The target is a ChrR-like cupin domain-containing protein from Piscirickettsiaceae.

Target sequence: MFVIKSEDNEYVESGIDGISQSSLWDNGTNGGTSLVRLKANAYFPSHSHPGWEQAYVLAGTINVGNVTLNKGDYLFAEPGDIHDARALEDTELLVFTEKGIELLENS

Starting nanobody, numbered sequentially along the chain: EVQLQASGGGLVQAGGSLRLSCAASRSNLKNSDNGWYRQAPGKQRELVASITPMNILRYPDSVKGRFAISRDNAENTVYLQMNSLKPEDTAVYYCNTDDEKGGDFWGQGTQVTVSS

Folding the sequences together gives this model.
Amino acid sequence: MFVIKSEDNEYVESGIDGISQSSLWDNGTNGGTSLVRLKANAYFPSHSHPGWEQAYVLAGTINVGNVTLNKGDYLFAEPGDIHDARALEDTELLVFTEKGIELLENS
Amino acid sequence: EVQLQASGGGLVQAGGSLRLSCAASRSNLKNSDNGWYRQAPGKQRELVASITPMNILRYPDSVKGRFAISRDNAENTVYLQMNSLKPEDTAVYYCNTDDEKGGDFWGQGTQVTVSS
């Protein structure tokens, strides 16, 4: 058992404008649990999922593909799913990925 | 200074597989961008795979679907699984970490040779 107190969260820039994350747990295979912050209008480009992804909206509002998620909503993405995302306001997510994600817009 | 040790290269037949390893010391790879690059004779060094601290993976089209980068933060090691190898994958492969405060660090290359 380990605990991370919220005051000890360390957000780092993601390399995607307006998006930062704090790593909470690393599963040793490119996945784990993180908190993700998106500023209003931040855009996460289209990406694929080598493994599953789960997301829970802690605050704000975000479009994921064609679906709008609000605080308290849960998302499960199957391996192979492809979507983009755009925050409609300042948004925070709790995100679990099995094997990370792969960007599709850059070769 | 960050030290990177790349290994796992060798000679393999077309269609075969290899797994490269890059172990780091004096730095935690989880807090940096990590990547694999390759350079064939007479060509510029090119990105083959990268992973960010957010576990965002990137591959050029030439290797997409055949190569997989992974990072084991407990072992402080980055891997490149190369499958369905082709003769054009023949190159010296280098691992890299981009530490925001310390800049770019490169491992010594490991030769991968794919015979037809």
């Amino acid at each position: 058992m380990f605990v991370i107190k919220s005051e000890d969260n360390e957000y780092v820039e993601s390399g995607i404008d307006g998006i930062s994350q704090s790593s909470l747990w690393d599963n040793g295979t490119n996945g784990g649990t993180s908190l993700v912050r998106l500023k209003a209008n931040a855009y996460f480009p289209s990406h694929s999922h080598p493994g599953w992804e789960q997301a829970y909206v802690l605050a704000g509002t975000i479009n994921v593909g064609n679906v709008t998620l609000n605080k308290g909503d849960y998302l499960f993405a199957e391996p192979g799913d492809i979507h983009d995302a755009r925050a409609l306001e300042d948004t925070e997510l709790l995100v679990f990925t099995e094997k990370g994600i792969e960007l599709l817009e850059n070769s | 200074e960050v030290q990177l040790q790349a290994s796992g290269g060798g000679l393999v037949q077309a269609g075969g597989s290899l797994r490269l390893s890059c172990a780091a010391s004096r730095s935690n790879l989880k807090n940096s961008d990590n990547g694999w690059y390759r350079q064939a004779p007479g060509k510029q060094r090119e990105l083959v795979a990268s992973i960010t601290p957010m576990n965002i993976l990137r591959y050029p089209d030439s290797v997409k679907g055949r190569f997989a980068i992974s990072r084991d933060n407990a072992e402080n090691t980055v891997y490149l699984q190369m499958n369905s190898l082709k003769p054009e994958d023949t190159a010296v492969y280098y691992c890299n970490t981009d530490d925001e405060k310390g800049g770019d660090f490169w491992g010594q290359g490991t030769q991968v040779t794919v015979s037809s």

None of these binders has been made or tested, so every structure and outcome here is a computed prediction.

Trial 1. Binder N55, in CDR2, lies against target N30 and hydrogen-bonds to its backbone, while its own backbone pairs with target I101. What does N55E do?

Prediction: The variant ranks lower, and the starting design remains the template. No reliable binding pose emerges. A longer, negatively charged side chain may be unwelcome so close to target D26.

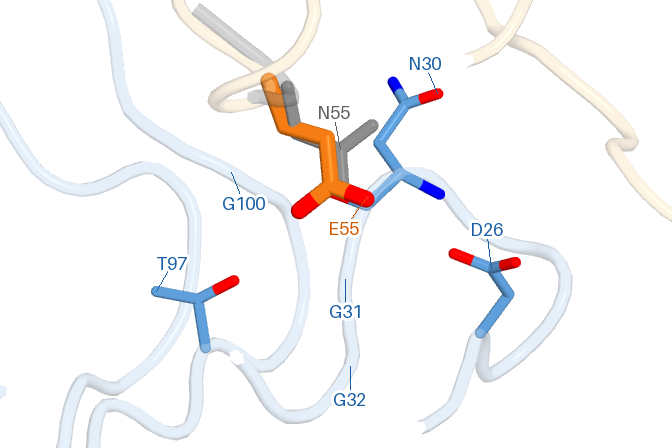
The N55E site, with the old side chain in gray, the new one in orange and target residues, including D26, N30 and G31, in blue. Dashes in these pictures mark polar contacts in a single prediction; only those that persist from model to model count as bonds in the text.

Trial 2. Also in CDR2, binder I51 touches target N30, and the backbone of binder P53 hydrogen-bonds to target Q21. How do I51Y and P53D fare together?

Prediction: They underperform badly in silico and are dropped. The complex cannot be modelled with confidence. Tyrosine might crowd the site, or losing the rigid proline might loosen the loop, but the trial cannot separate these effects.

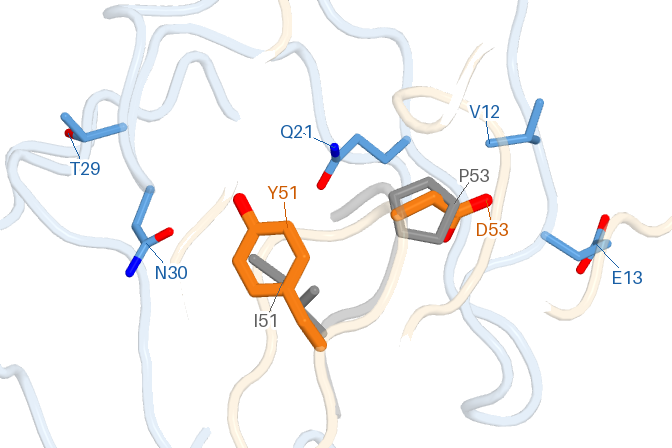
I51Y and P53D with target V12, Q21, T29 and N30.

Trial 3. Binder L57 forms backbone hydrogen bonds with target I101 and L103, as paired β-strands do, and rests against I101 and E102. What follows from L57V?

Prediction: The design ranks far lower, with no dependable pose, so leucine stays. Valine has the same backbone groups, which suggests that side-chain size also matters, perhaps for covering the paired strands.

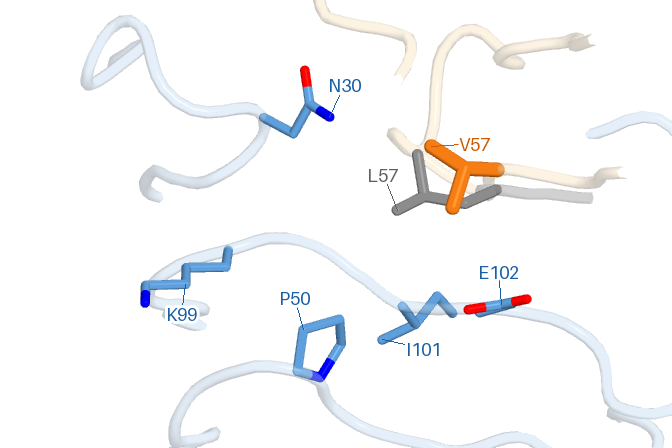
L57V with target N30, I101 and E102.

Trial 4. In CDR2, binder M54 contacts target S14, Q21 and V36, and binder R58 lies on target L103. What is the effect of M54F with R58V?

Prediction: This pair outperforms the template in silico and replaces it. F54 keeps the contact with target Q21 and trades S14 and V36 for V12, while V58 still meets L103. A compact, nonpolar valine plausibly suits that leucine, and the ring may fit well against V12, though neither substitution can be credited alone.

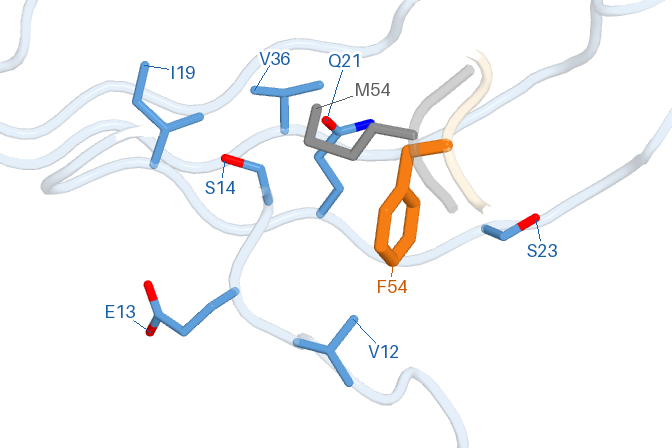
M54F with target V12, S14, Q21 and V36.

Trial 5. Binder N55 now touches target N30 and G31 and hydrogen-bonds to the backbone of both, while binder L57 still pairs with target I101 and L103. What happens with N55L and L57A?

Prediction: The ranking falls steeply, and both are discarded. Although no trustworthy pose is available, the chemistry suggests two costs: leucine has no side-chain hydrogen bonds to offer the target loop, and alanine gives up most of the packing surface at 57.

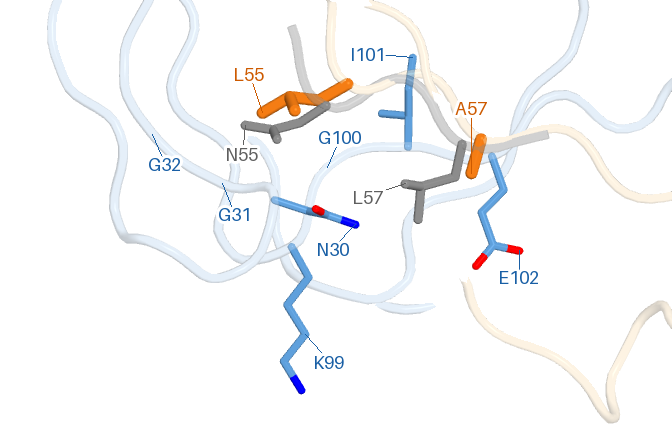
N55L and L57A with target N30, G31, I101 and E102.

Trial 6. Binder N55 holds the target's N30–G31 loop, and binder L57 lies along target I101 and E102. How does the combination of N55Q and L57N compare?

Prediction: It ranks well below the template, which is retained. The binder's placement is uncertain. Glutamine's extra carbon may misalign the amide, or asparagine may be too polar for the space that leucine fills.

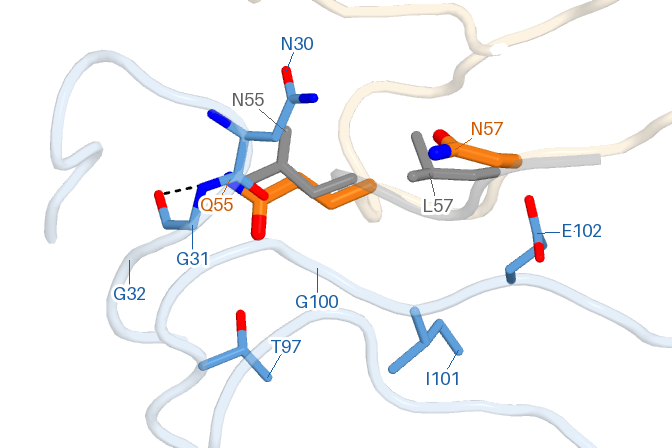
N55Q and L57N with target N30, G31, I101 and E102.

Trial 7. Binder I51 sits against target N30, and binder V58 against target L103. What comes of I51W with V58L?

Prediction: The variant underperforms by a wide margin in silico, yields no convincing pose and is set aside. Crowding by the bulky tryptophan is one possibility. Leucine may also contribute, although the longer arginine fits at 58 in the starting design.

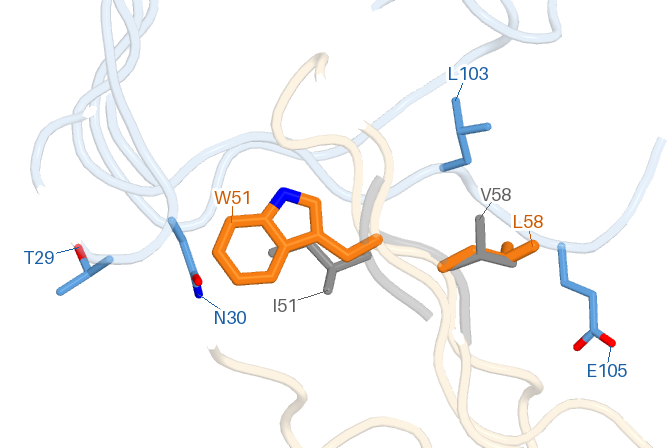
I51W and V58L with target T29, N30 and L103.

Trial 8. The ring of binder F54 lies against target V12 and Q21. Where does F54S rank?

Prediction: It ranks about level with the template, which keeps F54. Serine touches target S14 and hydrogen-bonds to Q21, and binder I56 gains a contact with target I16. These may offset the lost ring, so an aromatic side chain does not appear essential in this template.

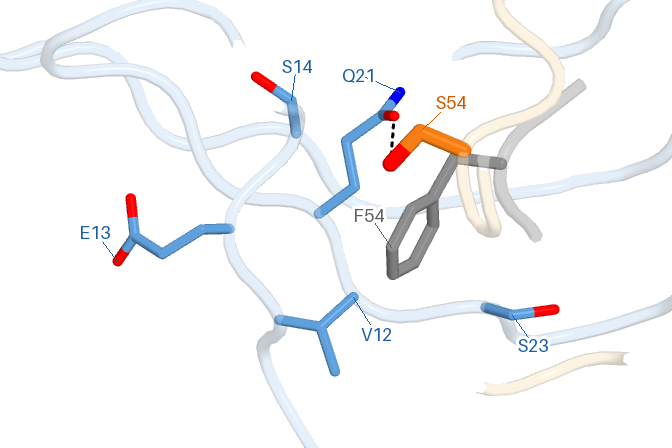
F54S with target V12, S14 and Q21.

Trial 9. Binder I51 touches target N30, and binder N55 bonds to the backbone of target N30, G31 and I101. What do I51K and N55S do?

Prediction: Together they rank lower and are not kept. K51 hydrogen-bonds to target N30, and S55 keeps the bonds to N30 and I101 but loses G31. Binder L57 now touches N30, while framework R71 exchanges its backbone hydrogen bond to N30 for a salt bridge with target D26. The new interactions apparently fail to make up for those lost along the loop.

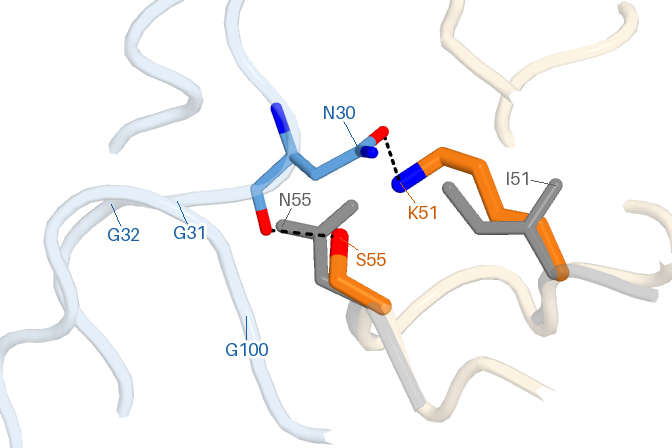
I51K and N55S with target N30, G31 and G32.

Trial 10. Binder N31, in CDR1, has no persistent contact with the target. What is the result of N31D?

Prediction: The design ranks higher and becomes the template. D31 has no lasting target contact either, but the binder's framework N73 gains a hydrogen bond with target G28, backbone to backbone. The effect seems indirect, and the contacts do not show how it arises.

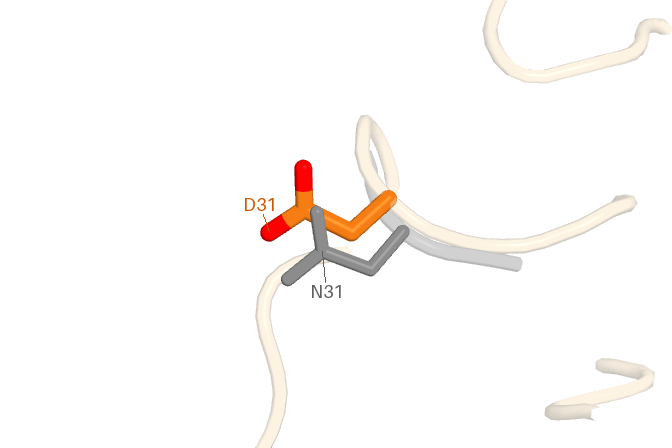
N31D, with no target residue near enough to be drawn.

Trial 11. Binder I51 contacts target N30 in the earlier models, and binder Y59, in CDR2, lies against target E102. How do I51L and Y59K perform?

Prediction: They rank much lower, and the template stands. No pose is well supported. Lysine could in principle pair with the glutamate, but losing tyrosine's broad surface, or changing the branching at 51, may cost more.

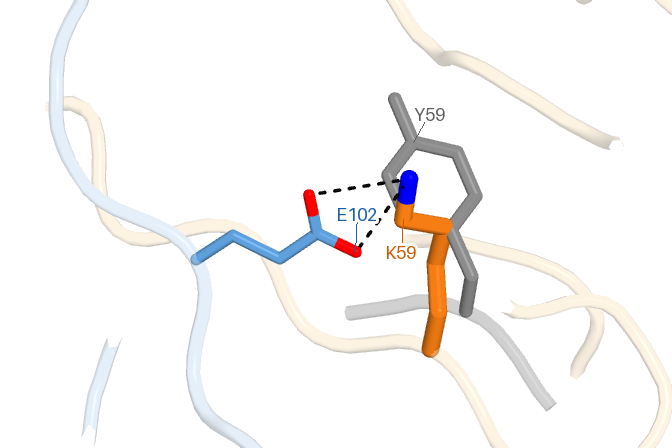
Y59K with target E102.

Trial 12. Binder N55 hydrogen-bonds to the backbone of target N30 and G31, and binder L57 rests on target I101 and E102. Both pair with the target's I101–L103 strand. What do N55H and L57I bring?

Prediction: In silico they outperform the template, and both are carried forward. H55 gives up the hydrogen bond to target N30 but still touches it, keeps the bond to G31 and adds one to D26. I57 lies against E102, the strand pairing survives, and binder F54 gains contacts with target S22 and S23.

Histidine may help by bridging the aspartate and the loop backbone, while isoleucine keeps leucine's bulk and favors a strand conformation. Their separate contributions are unknown.

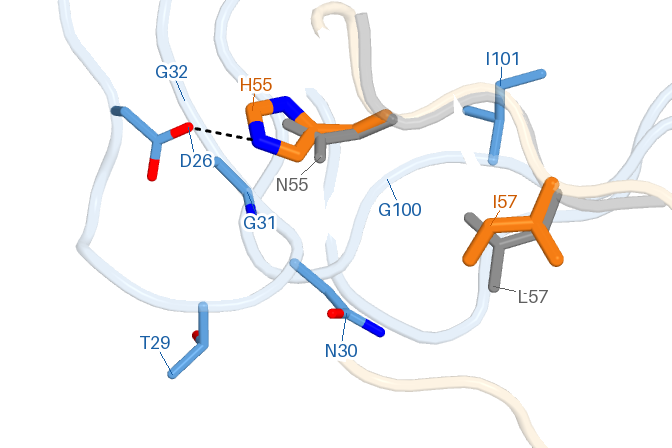
N55H and L57I with target D26, N30, G31 and I101.

Trial 13. In CDR2, binder I56 nestles against target I101 and L103, and binder V58 also meets L103. What happens with I56K and V58T?

Prediction: The ranking drops sharply, no pose can be trusted, and both are rejected. A charge and a hydroxyl probably suit this nonpolar patch poorly. Since position 58 accommodates arginine in the starting design, lysine at 56 is the likelier cause, though it is not tried alone.

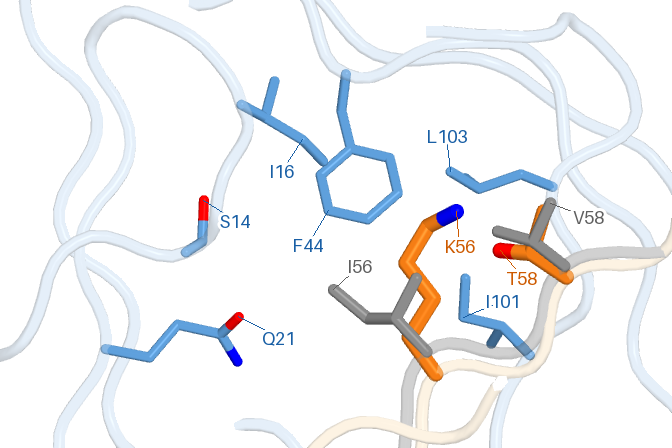
I56K and V58T, overlaid on the template's pose, with target F44, I101 and L103.

Trial 14. Binder D99, in CDR3, makes no consistent contact with the target. What does D99N do?

Prediction: The ranking is essentially unchanged, and the template keeps D99. Asparagine forms no stable contact either, so this charge probably matters little to the modelled interface.

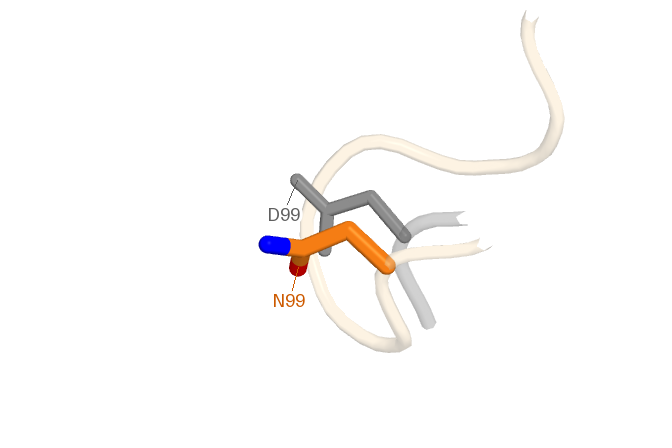
D99N, with no target residue within drawing range.

Trial 15. Binder F54 now spreads across target V12, Q21, S22 and S23. How does F54G fare?

Prediction: It underperforms heavily in silico, so F54 stays. Glycine makes only a backbone hydrogen bond to target Q21, and binder N73 loses its hold on target G28. Binder I51, H55 and I56 gain contacts with target N30, G32 and F44, respectively, without rescuing the design. Given that serine is tolerated in an earlier template, glycine's flexibility may matter as well as the lost packing.

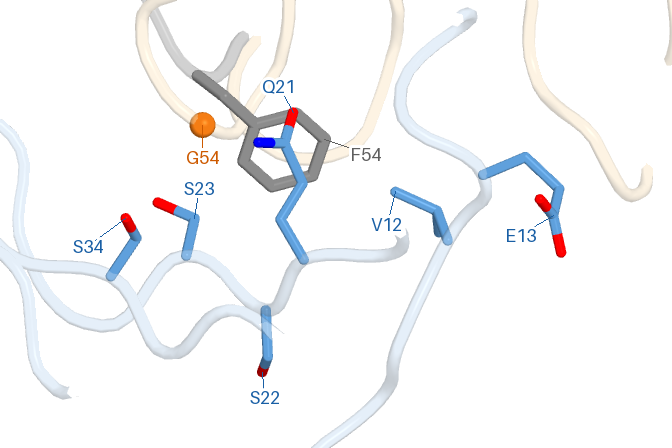
F54G with target V12, Q21, S22 and S23.

Trial 16. Binder F54 covers target V12 and Q21–S23, while binder I57 pairs with target I101 and L103 and touches E102. What is the outcome of F54Y with I57V?

Prediction: The pair ranks far lower and is not adopted. Y54 contacts only target Q21, and V57 keeps the backbone bonds but loses E102. The added hydroxyl may displace the ring, although the result with L57V suggests that valine alone could account for the drop.

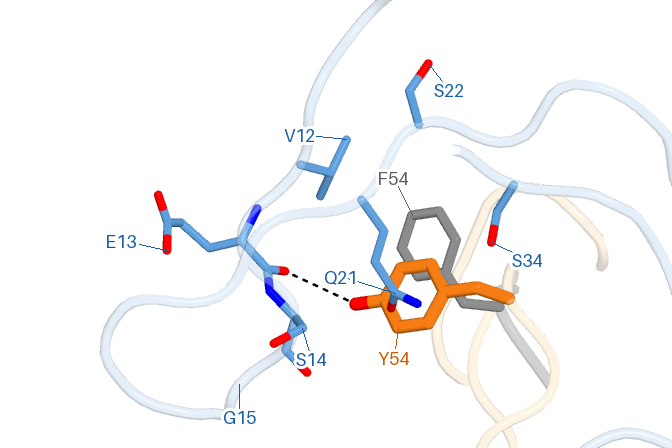
F54Y with target V12, S14, Q21 and S22.

The best design overall comes from trial 12 and carries N31D, M54F, N55H, L57I and R58V. It ranks far higher than the starting nanobody, with moderate confidence in its predicted interface.

Final sequence: EVQLQASGGGLVQAGGSLRLSCAASRSNLKDSDNGWYRQAPGKQRELVASITPFHIIVYPDSVKGRFAISRDNAENTVYLQMNSLKPEDTAVYYCNTDDEKGGDFWGQGTQVTVSS

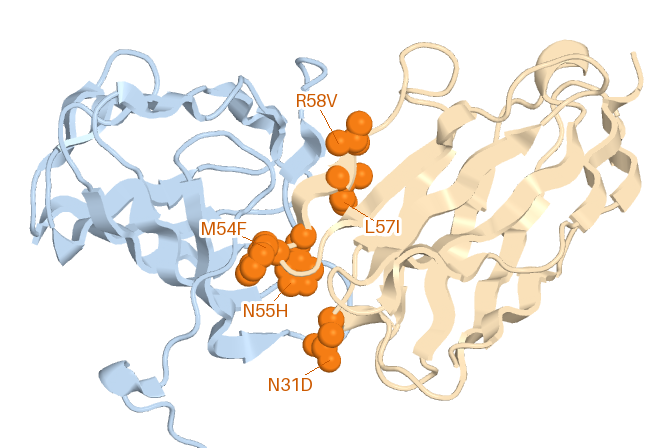
The final complex, with the target in pale blue, the binder in pale orange and side chains that differ from the start as orange spheres.

The predictions favor a binder whose CDR2 pairs with the target's I101–L103 strand through the backbones of positions 55 and 57. Binder 57 does best with a full-sized aliphatic side chain, leucine or isoleucine. Isoleucine at 56 and valine at 58 cover the nonpolar patch at target I101 and L103, and tyrosine at 59 lies against E102.

At binder 55, the favored side chain is a hydrogen-bond donor that reaches the backbone of target G31, with the best design's histidine also reaching D26. At 54, phenylalanine covers target V12 and Q21–S23, though serine does about as well in an earlier template. The binder's framework I69, R71 and N73 add hydrogen bonds to target D26, G28 and N30, and aspartate at binder 31 seems to help indirectly.

The predictions argue against glycine at binder 54, glutamate at 55 and valine at 57. On weaker evidence, from paired substitutions only, they also discourage small or polar residues at 57, lysine at 56 or 59, and replacing I51 or P53.